# Mutating a minibinder against a teneurin YD-shell protein

The target was a teneurin YD-shell domain-containing protein from Comamonadaceae.

Target sequence: MLLPGGQRIDYDIDPLNRRIGKRKNGQQQYRLIYLDDLRPLAELDAQGQLRSLFIYAGQGNAPTLMLREGKTWRLIADHLGSIRLVIDAETGQIGQRLDYDAWGRITHDSQPGFQPFGFAGGLYDPDTQLTRFGARDYDAETGRWTAKDPTLFQR

Starting minibinder: DDDDWVEVKPANAYIFLPDGELVEMRLAFEMNDLDDDDFRIKVRLEAEDEEDEDVVKSLEKAINKEVDRYNERRR

Folding the sequences together gives this model.
């Protein structure tokens, strides 16, 4: 995928059509291992070292906890499963705050890239502004899905 | 503590190596059905192909290191 300004984004896709990696201008950014059809368990860095573990103790597509660099972060979701706050589980300090409009467009992000989950618990990419739900991408700027089976999310 | 464990069905998991090889593995994930304060996890990985066993075991070890740290913090 080519962005304005000449940036190239390439996603690594597994046989189940899930996003398992990202390269930016040929440089590996992260890798993902899934625990089931939709939910990532682990994020690895460009060198293949474990960066984050995601723990799912609630309902929804997003984890309730993230283990990262020796710290435990609590992810607080709204009623749609969209991540609104990421806080240090020990201190309560806010690491990230997110706000969305009615279509899932991010209207505020206090720490872009801090963690990958966004609207309705999907994997958000700030470079492409796409949100990935398992095998499908959602583009909040156009309100369109880019993968198979777009009717699963229509109302 | 462990009598509330719920096993998540094994799933196919994949990772690309730097050389472009796609590694397939089976993932088994178990968690206790408790609130956030008592939540614990167990992870196992098994390579689908014998040639990938070393890479998959290395990854499993890294994950279990963080899992063990998390489980110890919760006790």
């Amino acid at each position: 995928m080519l962005l304005p300004g000449g940036q190239r984004i390439d996603y690594d896709i597994d046989p189940l059509n899930r996003r398992i990696g990202k390269r930016k201008n040929g440089q590996q950014q992260y890798r993902l291992i899934y625990l089931d059809d939709l939910r990532p368990l682990a994020e690895l860095d460009a060198q293949g070292q474990l960066r984050s573990l995601f723990i799912y103790a609630g309902q929804g597509n997003a984890p309730t906890l993230m283990l990262r660099e020796g710290k435990t972060w609590r992810l607080i979701a709204d009623h749609l499963g969209s991540i609104r706050l990421v806080i240090d589980a020990e201190t309560g300090q806010i690491g990230q705050r997110l706000d969305y409009d009615a279509w899932g467009r991010i209207t505020h992000d206090s720490q872009p890239g801090f963690q990958p989950f966004g609207f309705a618990g999907g994997l958000y990419d700030p470079d492409t502004q796409l949100t990935r739900f398992g095998a499908r991408d959602y583009d909040a700027e156009t309100g369109r899905w880019t993968a198979k089976d777009p009717t699963l999310f229509q109302r | 503590d462990d009598d509330d464990w719920v096993e998540v069905k094994p799933a196919n998991a994949y990772i690309f190596l730097p050389d472009g090889e796609l590694v397939e593995m089976r993932l088994a994930f178990e968690m206790n059905d408790l609130d956030d304060d008592d939540f614990r996890i167990k992870v196992r990985l098994e390579a689908e192909d014998e040639e990938d066993e070393d890479v998959v075991k290395s990854l499993e070890k890294a994950i279990n290191k963080e899992v063990d740290r998390y489980n110890e913090r919760r006790r």

All structures and binding effects here were predicted, not measured, and may be mistaken.

## The binder's strands and nearby loops

The first mutant, Ile15→Lys, was a far poorer predicted binder than the starting sequence, which remained the working design. Ile15, on the binder's first strand, had only grazed target Ile20 and Leu44. With lysine there, the binder could not be placed confidently on the target, perhaps because a charge was costly among those nonpolar neighbours.

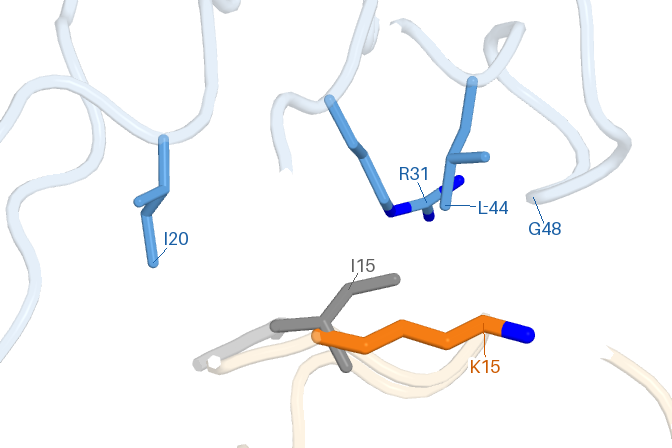
Ile15→Lys, with the old side chain in gray, the new in orange, and target Ile20, Arg31, Leu44 and Gly48 in blue. These views use one predicted model apiece and draw its polar contacts as dashes; the text goes by what most predictions agree on, which may be fewer bonds.

Leu27→Phe/Ala62→Glu/Tyr70→Leu was predicted to weaken binding greatly. Leu27, on the second strand, had rested against target Leu35 and Leu41. On the binder's helix, Ala62 had brushed target Leu50, while Tyr70 had covered target Ile55, Leu65 and Leu67. No reliable pose emerged, and any of the three changes to these hydrophobic contacts could have been responsible.

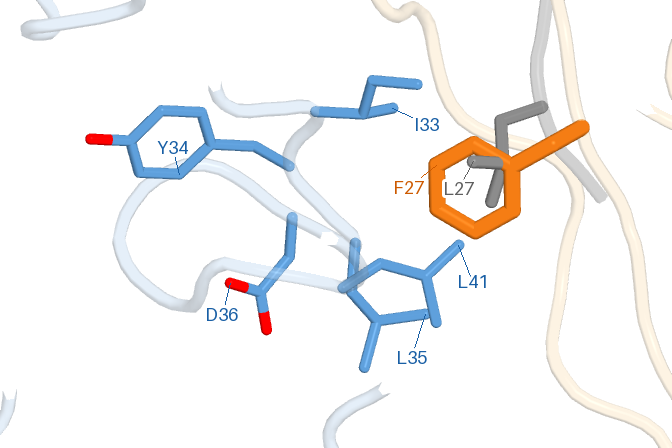
Leu27→Phe beside target Ile33, Tyr34, Leu35, Asp36 and Leu41.

With Ala11→Phe/Asp36→Glu/Glu66→Lys, predicted binding was weaker. In the binder's loops, Phe11 packed against target Leu35 and Asp36, which alanine had scarcely reached, and Glu36 kept the salt bridge to target Arg74. Helix position 66 still lay against target Leu50 and Leu53. However, binder Val8, Phe29 and Ile41 lost packing elsewhere, which may have outweighed the local gain.

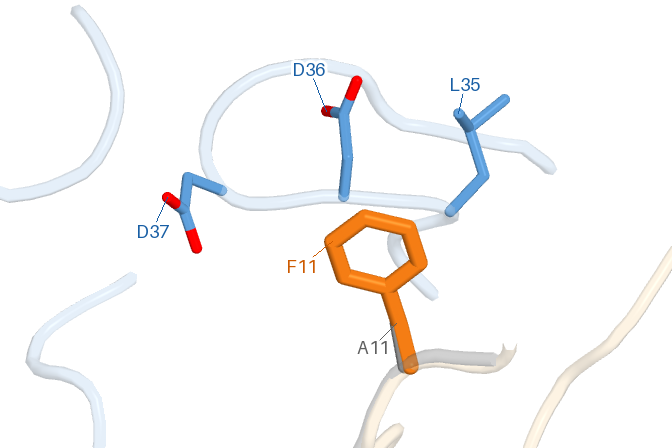
Ala11→Phe near target Leu35, Asp36 and Asp37.

Pro18→Asn/Leu27→Phe/Glu66→Gln was expected to be a much weaker binder. It altered a loop proline just touching target Arg31, the leucine on target Leu35 and Leu41, and the glutamate on target Leu50 and Leu53. Its pose was uncertain. Phe27 had now appeared in two poor mutants, which cast suspicion on the larger ring without isolating it.

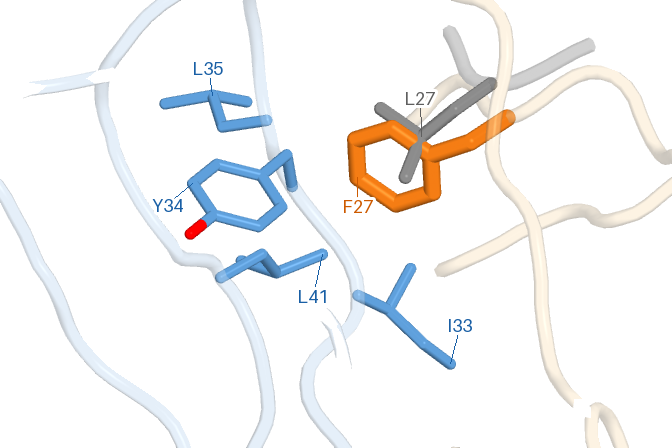
Leu27→Phe with target Ile33, Tyr34, Leu35 and Leu41.

## Around the target's Ile55 and the binder's helix

Phe39→Trp was a poorer predicted binder. The original loop phenylalanine had sat against target Ile55 and Ala57, whereas the mutant had no dependable pose. Both side chains are aromatic, so the likelier problem was tryptophan's size or shape.

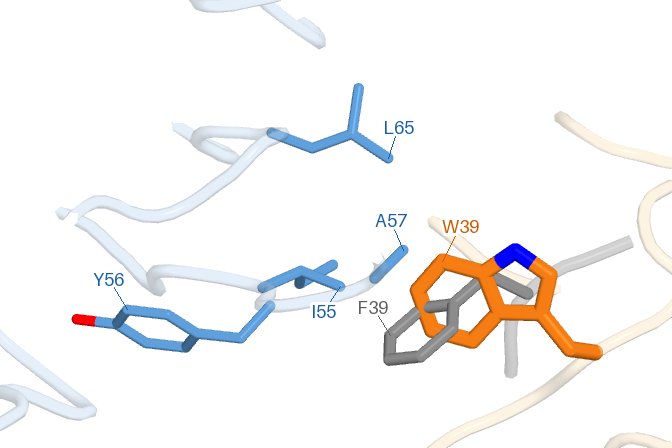
Phe39→Trp laid onto the earlier pose, with target Ile55, Tyr56, Ala57 and Leu65.

Arg73→Lys left predicted binding about the same and was not kept. Near the end of the helix, arginine had hydrogen-bonded to target Thr72 and the backbone of target Gly70. Lysine retained the backbone bond and formed a salt bridge with target Glu90, while binder Val8 lost its packing on target Leu35. Either long, positive side chain seemed to serve.

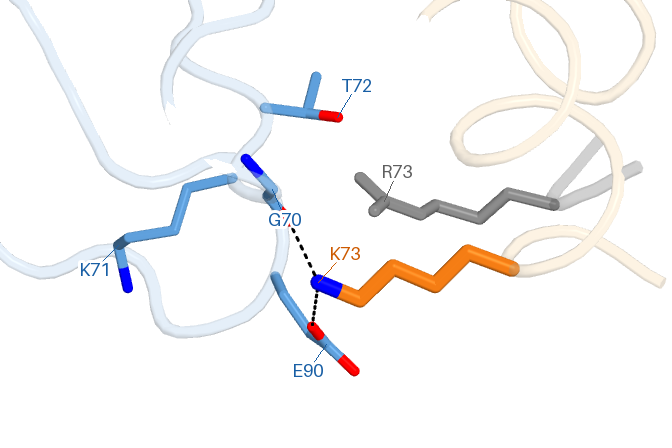
Arg73→Lys among target Gly70, Lys71, Thr72 and Glu90.

Tyr14→Met/Leu27→Lys/Glu66→Trp was predicted to weaken binding. The first strand lost a ring that had lain across target Asp14, Pro15 and Leu16. The mutant also put a charge where the binder had met target Leu35 and Leu41, and extra bulk where it had met target Leu50 and Leu53. Each was a plausible cost, but there was no trustworthy pose to inspect.

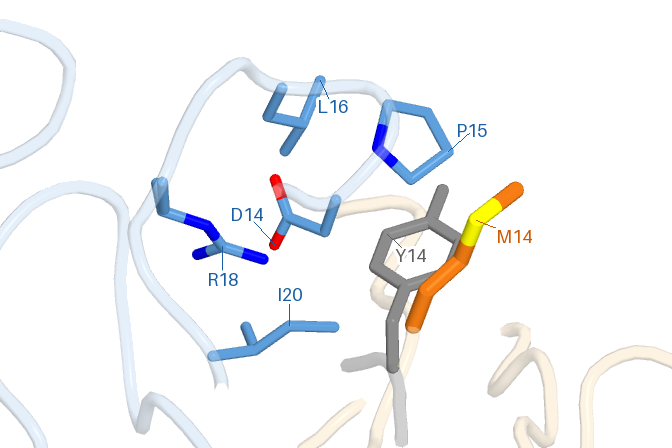
Tyr14→Met laid onto the earlier pose, with target Asp14, Pro15, Leu16, Arg18 and Ile20.

Predicted binding was weaker for Ile63→Trp. From the helix, isoleucine had nestled against target Leu50 and Leu53. Tryptophan left the binder's placement unresolved, suggesting that its broad, rigid ring fitted this patch poorly despite being hydrophobic.

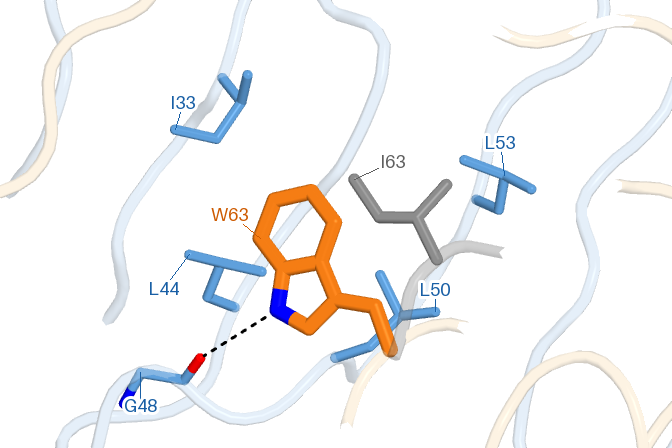
Ile63→Trp with target Ile33, Leu44, Gly48, Leu50 and Leu53.

Ile63→Arg was a far poorer predicted binder than the working design, still the starting sequence. Again no convincing pose replaced the packing on target Leu50 and Leu53. Leucines cannot compensate a charged group for the water it sheds on burial, which may explain why arginine fared worse than tryptophan.

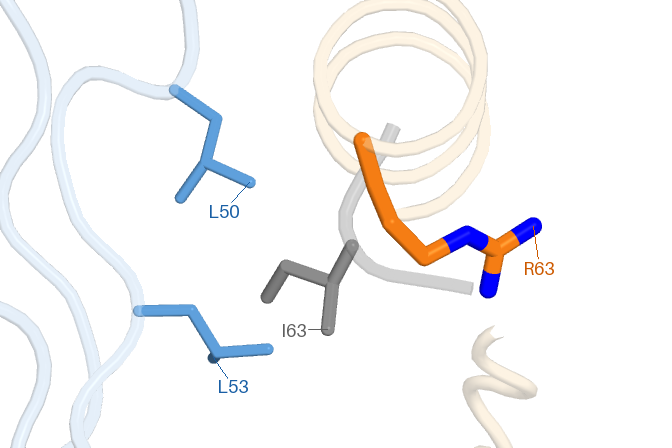
Ile63→Arg beside target Leu50 and Leu53.

## Along the target's strand from Arg31

Phe16→Leu was predicted to strengthen binding, and the mutant became the working design. This first-strand position kept its backbone hydrogen bond to target Arg31 and its contact with target Asp12, but exchanged packing on target Ile20 for packing on that arginine. Binder Met25 and Ala62 gained contacts with target Ile33 and Leu50, respectively, while binder Val8 and Leu59 lost theirs with target Leu35 and Leu44. The smaller side chain may have let the binder settle more comfortably.

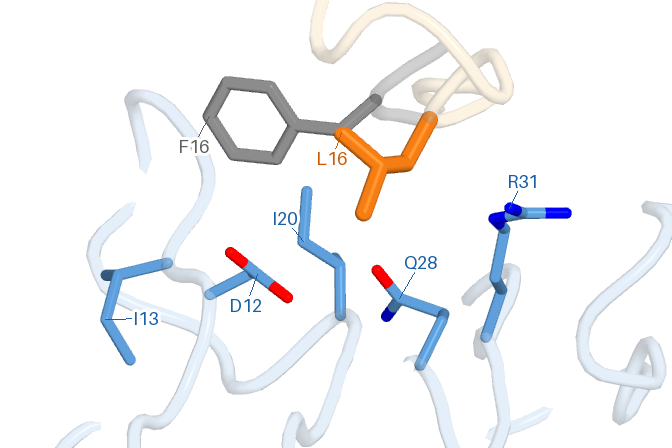
Phe16→Leu with target Asp12, Ile13, Ile20, Gln28 and Arg31.

Leu27→Thr/Phe29→Ala/Val67→Ala was expected to be a weaker binder than this new working design. On the second strand, Leu27 and Phe29 had both covered target Leu35. Thr27 made no consistent contact, Ala29 only skimmed target Gly58 and Gln59, and helix position 67 remained peripheral. The binder shifted, bringing its Met25 onto target Leu35, Ile55 and Tyr56 while its Asn12 and Tyr14 lost contacts. Shrinking the side chains may have removed support for the earlier pose.

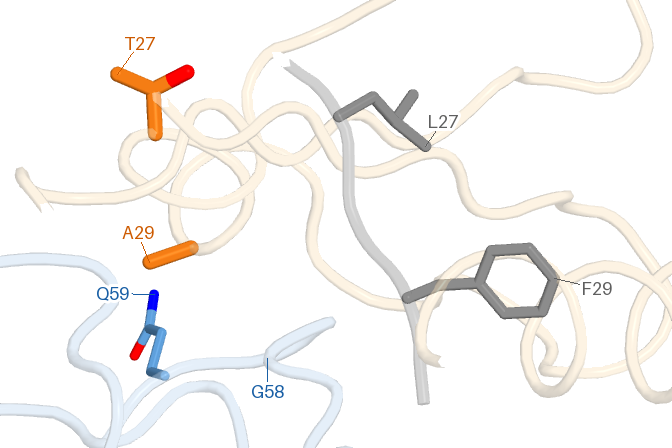
Phe29→Ala and Leu27→Thr with target Gly58 and Gln59, the old binder laid onto the new pose.

For Ile15→Glu/Leu27→Met/Ala62→Trp, predicted binding was much weaker. All three original residues had met hydrophobic partners: Ile15 on target Ile33, Leu27 on target Leu35 and Leu41, and Ala62 on target Leu50. The mutant could not be positioned reliably. The charge at position 15 recalled the earlier lysine, although the other mutations could also have contributed.

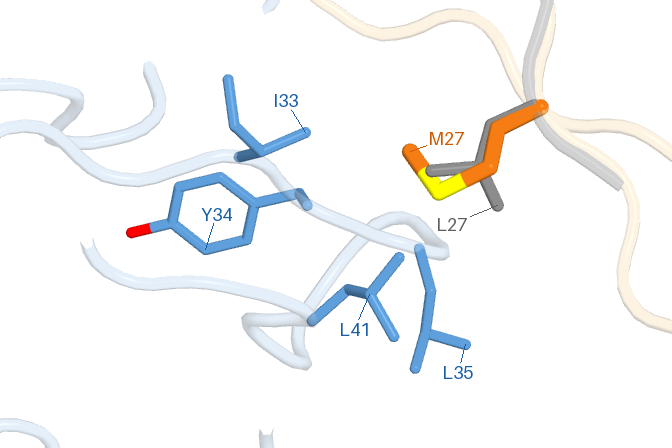
Leu27→Met laid onto the earlier pose, with target Ile33, Tyr34, Leu35 and Leu41.

Ala11→Pro made little difference to predicted binding and was set aside. Where the loop alanine had lightly touched target Leu35 and Asp36, proline packed against target Leu16, Arg18 and Asp37, and binder Val8 returned to target Leu35. The contacts did not explain why this extra packing brought no benefit.

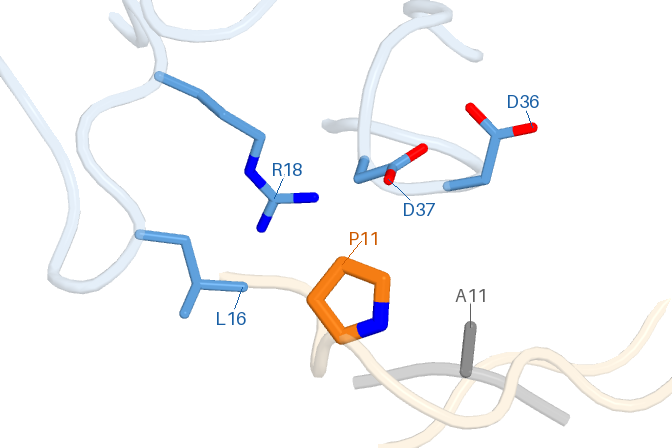
Ala11→Pro with target Leu16, Arg18, Asp36 and Asp37, the old binder laid onto the new pose.

## The second strand and the neighbouring helix

Leu27→Glu/Phe29→Leu/Glu66→Asp was predicted to weaken binding sharply. Leu27 and Phe29 had shared target Leu35, whereas Glu66 by now only grazed target Leu50, Leu67 and Gly70. The new pose was uncertain. A carboxylate facing the target's leucines, together with the loss of the adjacent ring, could have disrupted the strand's packing.

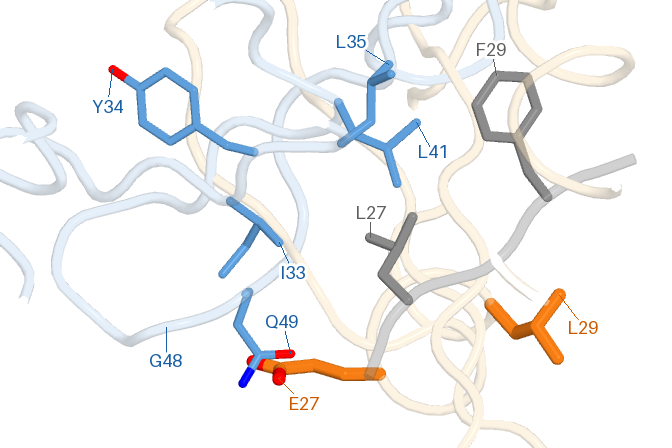
Phe29→Leu and Leu27→Glu laid onto the earlier pose, with target residues including Ile33, Leu35 and Leu41.

Asn12→Arg/Leu22→Gln/Met31→Arg was a better predicted binder, and all three mutations joined Leu16 in the working design. Loop position 12 kept its backbone hydrogen bond to target Arg18. On the second strand, Gln22 traded leucine's contact with target Pro15 for packing on target Ile20 and a hydrogen bond to the backbone of target Ile13. Binder Arg31 bonded to the backbone of target Tyr56, which methionine had hardly reached, although binder Tyr70 lost contact with target Leu65. The new hydrogen bonds plausibly helped, but no mutation was tested alone.

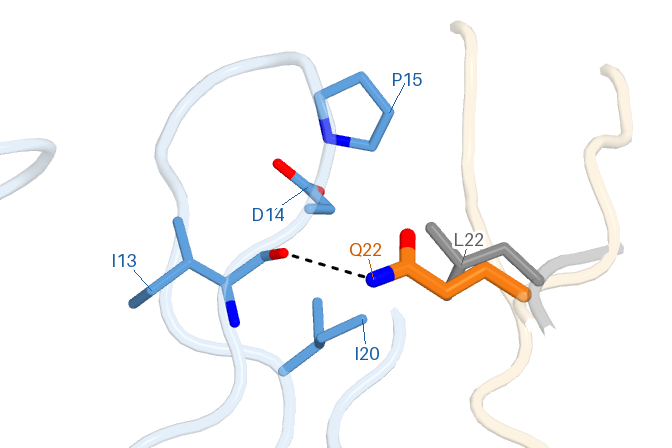
Leu22→Gln beside target Ile13, Asp14, Pro15 and Ile20.

With Ile15→Leu/Pro18→Asp/Leu27→Thr, predicted binding was stronger again, and this mutant became the working design. Leu15 preserved the packing on target Ile33, and loop residue Asp18 turned a marginal contact with target Arg31 into a salt bridge. Thr27 still packed against target Leu41 and now hydrogen-bonded to the backbone of target Leu35, a dual role suited to its methyl and hydroxyl groups. Binder Val8 and Phe29 gained packing on target Leu35, the latter leaving target Leu41, and binder Leu16 reached target Ile20. The credit belonged to the set as a whole.

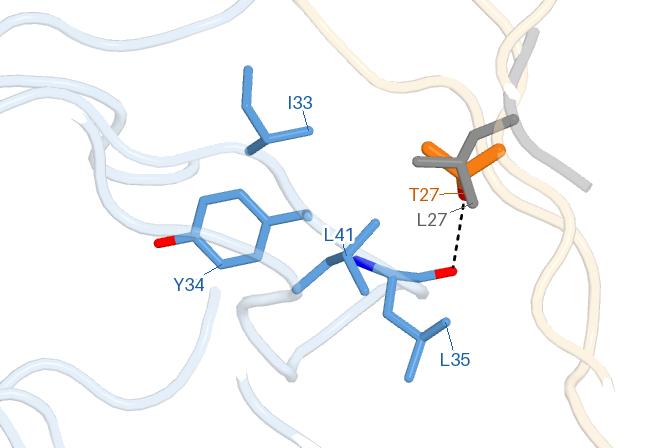
Leu27→Thr with target Ile33, Tyr34, Leu35 and Leu41.

Glu21→Arg/Ile63→Met/Arg73→Lys was expected to bind about as well as the working design and was not adopted. Second-strand position 21 made no lasting target contact either way. Met63 added target Leu41 to isoleucine's partners, Leu50 and Leu53, and Lys73 maintained the salt bridge to target Glu90. Any gain may have been offset as binder Leu16 left target Ile20 and binder Asp37 lost its salt bridge to target Arg74.

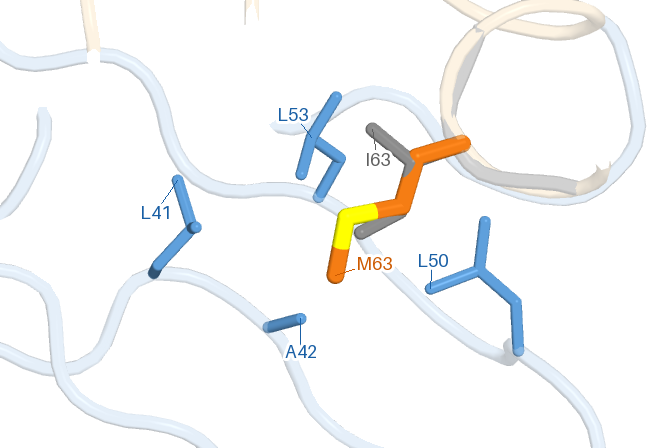
Ile63→Met with target Leu41, Ala42, Leu50 and Leu53.

Phe29→Ala was a poorer predicted binder. Without the ring on target Leu35, the binder shifted, and Ala29 packed against target Gln59 and formed a backbone hydrogen bond to it. Binder Trp5, Leu15 and Met25 found new partners, but its Val8, Arg12 and Tyr14 lost contacts with target Leu35, Arg18 and Asp14, respectively. This single mutation suggested that Phe29 held the pose in place, and that its removal could account for the earlier result with Leu27→Thr/Phe29→Ala/Val67→Ala.

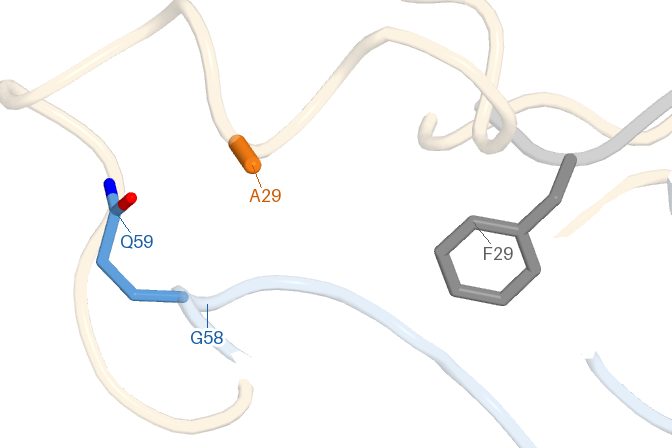
Phe29→Ala with target Gly58 and Gln59, the old binder laid onto the new pose.

Asp38→Asn/Glu50→Pro/Ile63→Met left predicted binding essentially unchanged and was not carried forward. Neither loop position 38 nor helix position 50 steadily engaged the target, before or after. Met63 again added target Leu41 to its contacts, and binder Glu66 gained a hydrogen bond to the backbone of target Glu69. Meanwhile, binder Arg31 and Asp37 lost their bonds to target Ala57 and Arg74. Methionine appeared tolerable at position 63, without a clear advantage.

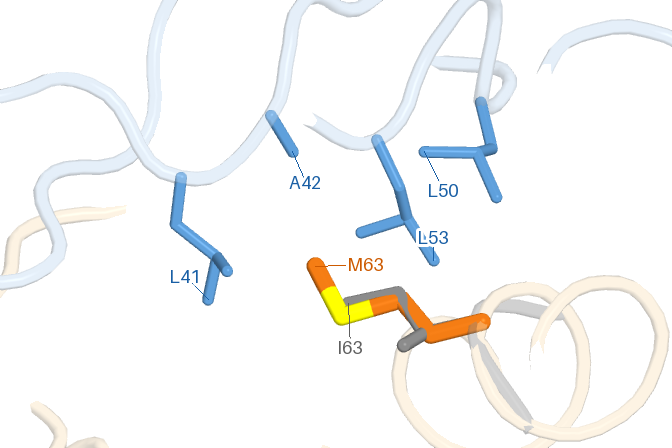
Ile63→Met beside target Leu41, Ala42, Leu50 and Leu53.

## The interface as a whole

The best design carried Asn12→Arg/Ile15→Leu/Phe16→Leu/Pro18→Asp/Leu22→Gln/Leu27→Thr/Met31→Arg. It was a far better predicted binder than the start, with a confidently modelled interface.

Final sequence: DDDDWVEVKPARAYLLLDDGEQVEMRTAFERNDLDDDDFRIKVRLEAEDEEDEDVVKSLEKAINKEVDRYNERRR

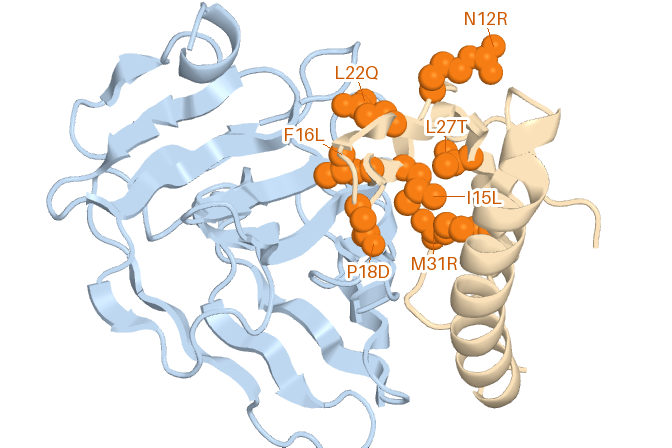
The final complex, with the target in pale blue, the binder in pale orange, and side chains that differ from the start as orange spheres.

The predictions favored hydrophobic side chains of suitable size over the target's nonpolar strands. The clearest evidence came from single mutations in the binder: leucine over phenylalanine at 16, phenylalanine over alanine at 29, phenylalanine over tryptophan at 39, and isoleucine over tryptophan or arginine at 63. Leucine or isoleucine suited position 15, against target Ile33. Binder Tyr14 and Tyr70 also supplied packing, though each was replaced only alongside other mutations.

Around this core, the predictions favored polar residues with definite partners. Binder Asp18 paired with target Arg31, and arginine or lysine at 73 with target Glu90. Binder Gln22, Thr27 and Arg31 hydrogen-bonded to the target's backbone, at Ile13, Leu35 and Ala57 in the final model. The polar gains came in combinations, so their individual worth remained uncertain.

The predictions argued against placing a charge at binder positions 15 or 63, using tryptophan at 39 or 63, or stripping the ring from 29. On the weaker evidence of combined mutations, they also disfavored a charged or aromatic side chain at 27, opposite the target's Leu35 and Leu41.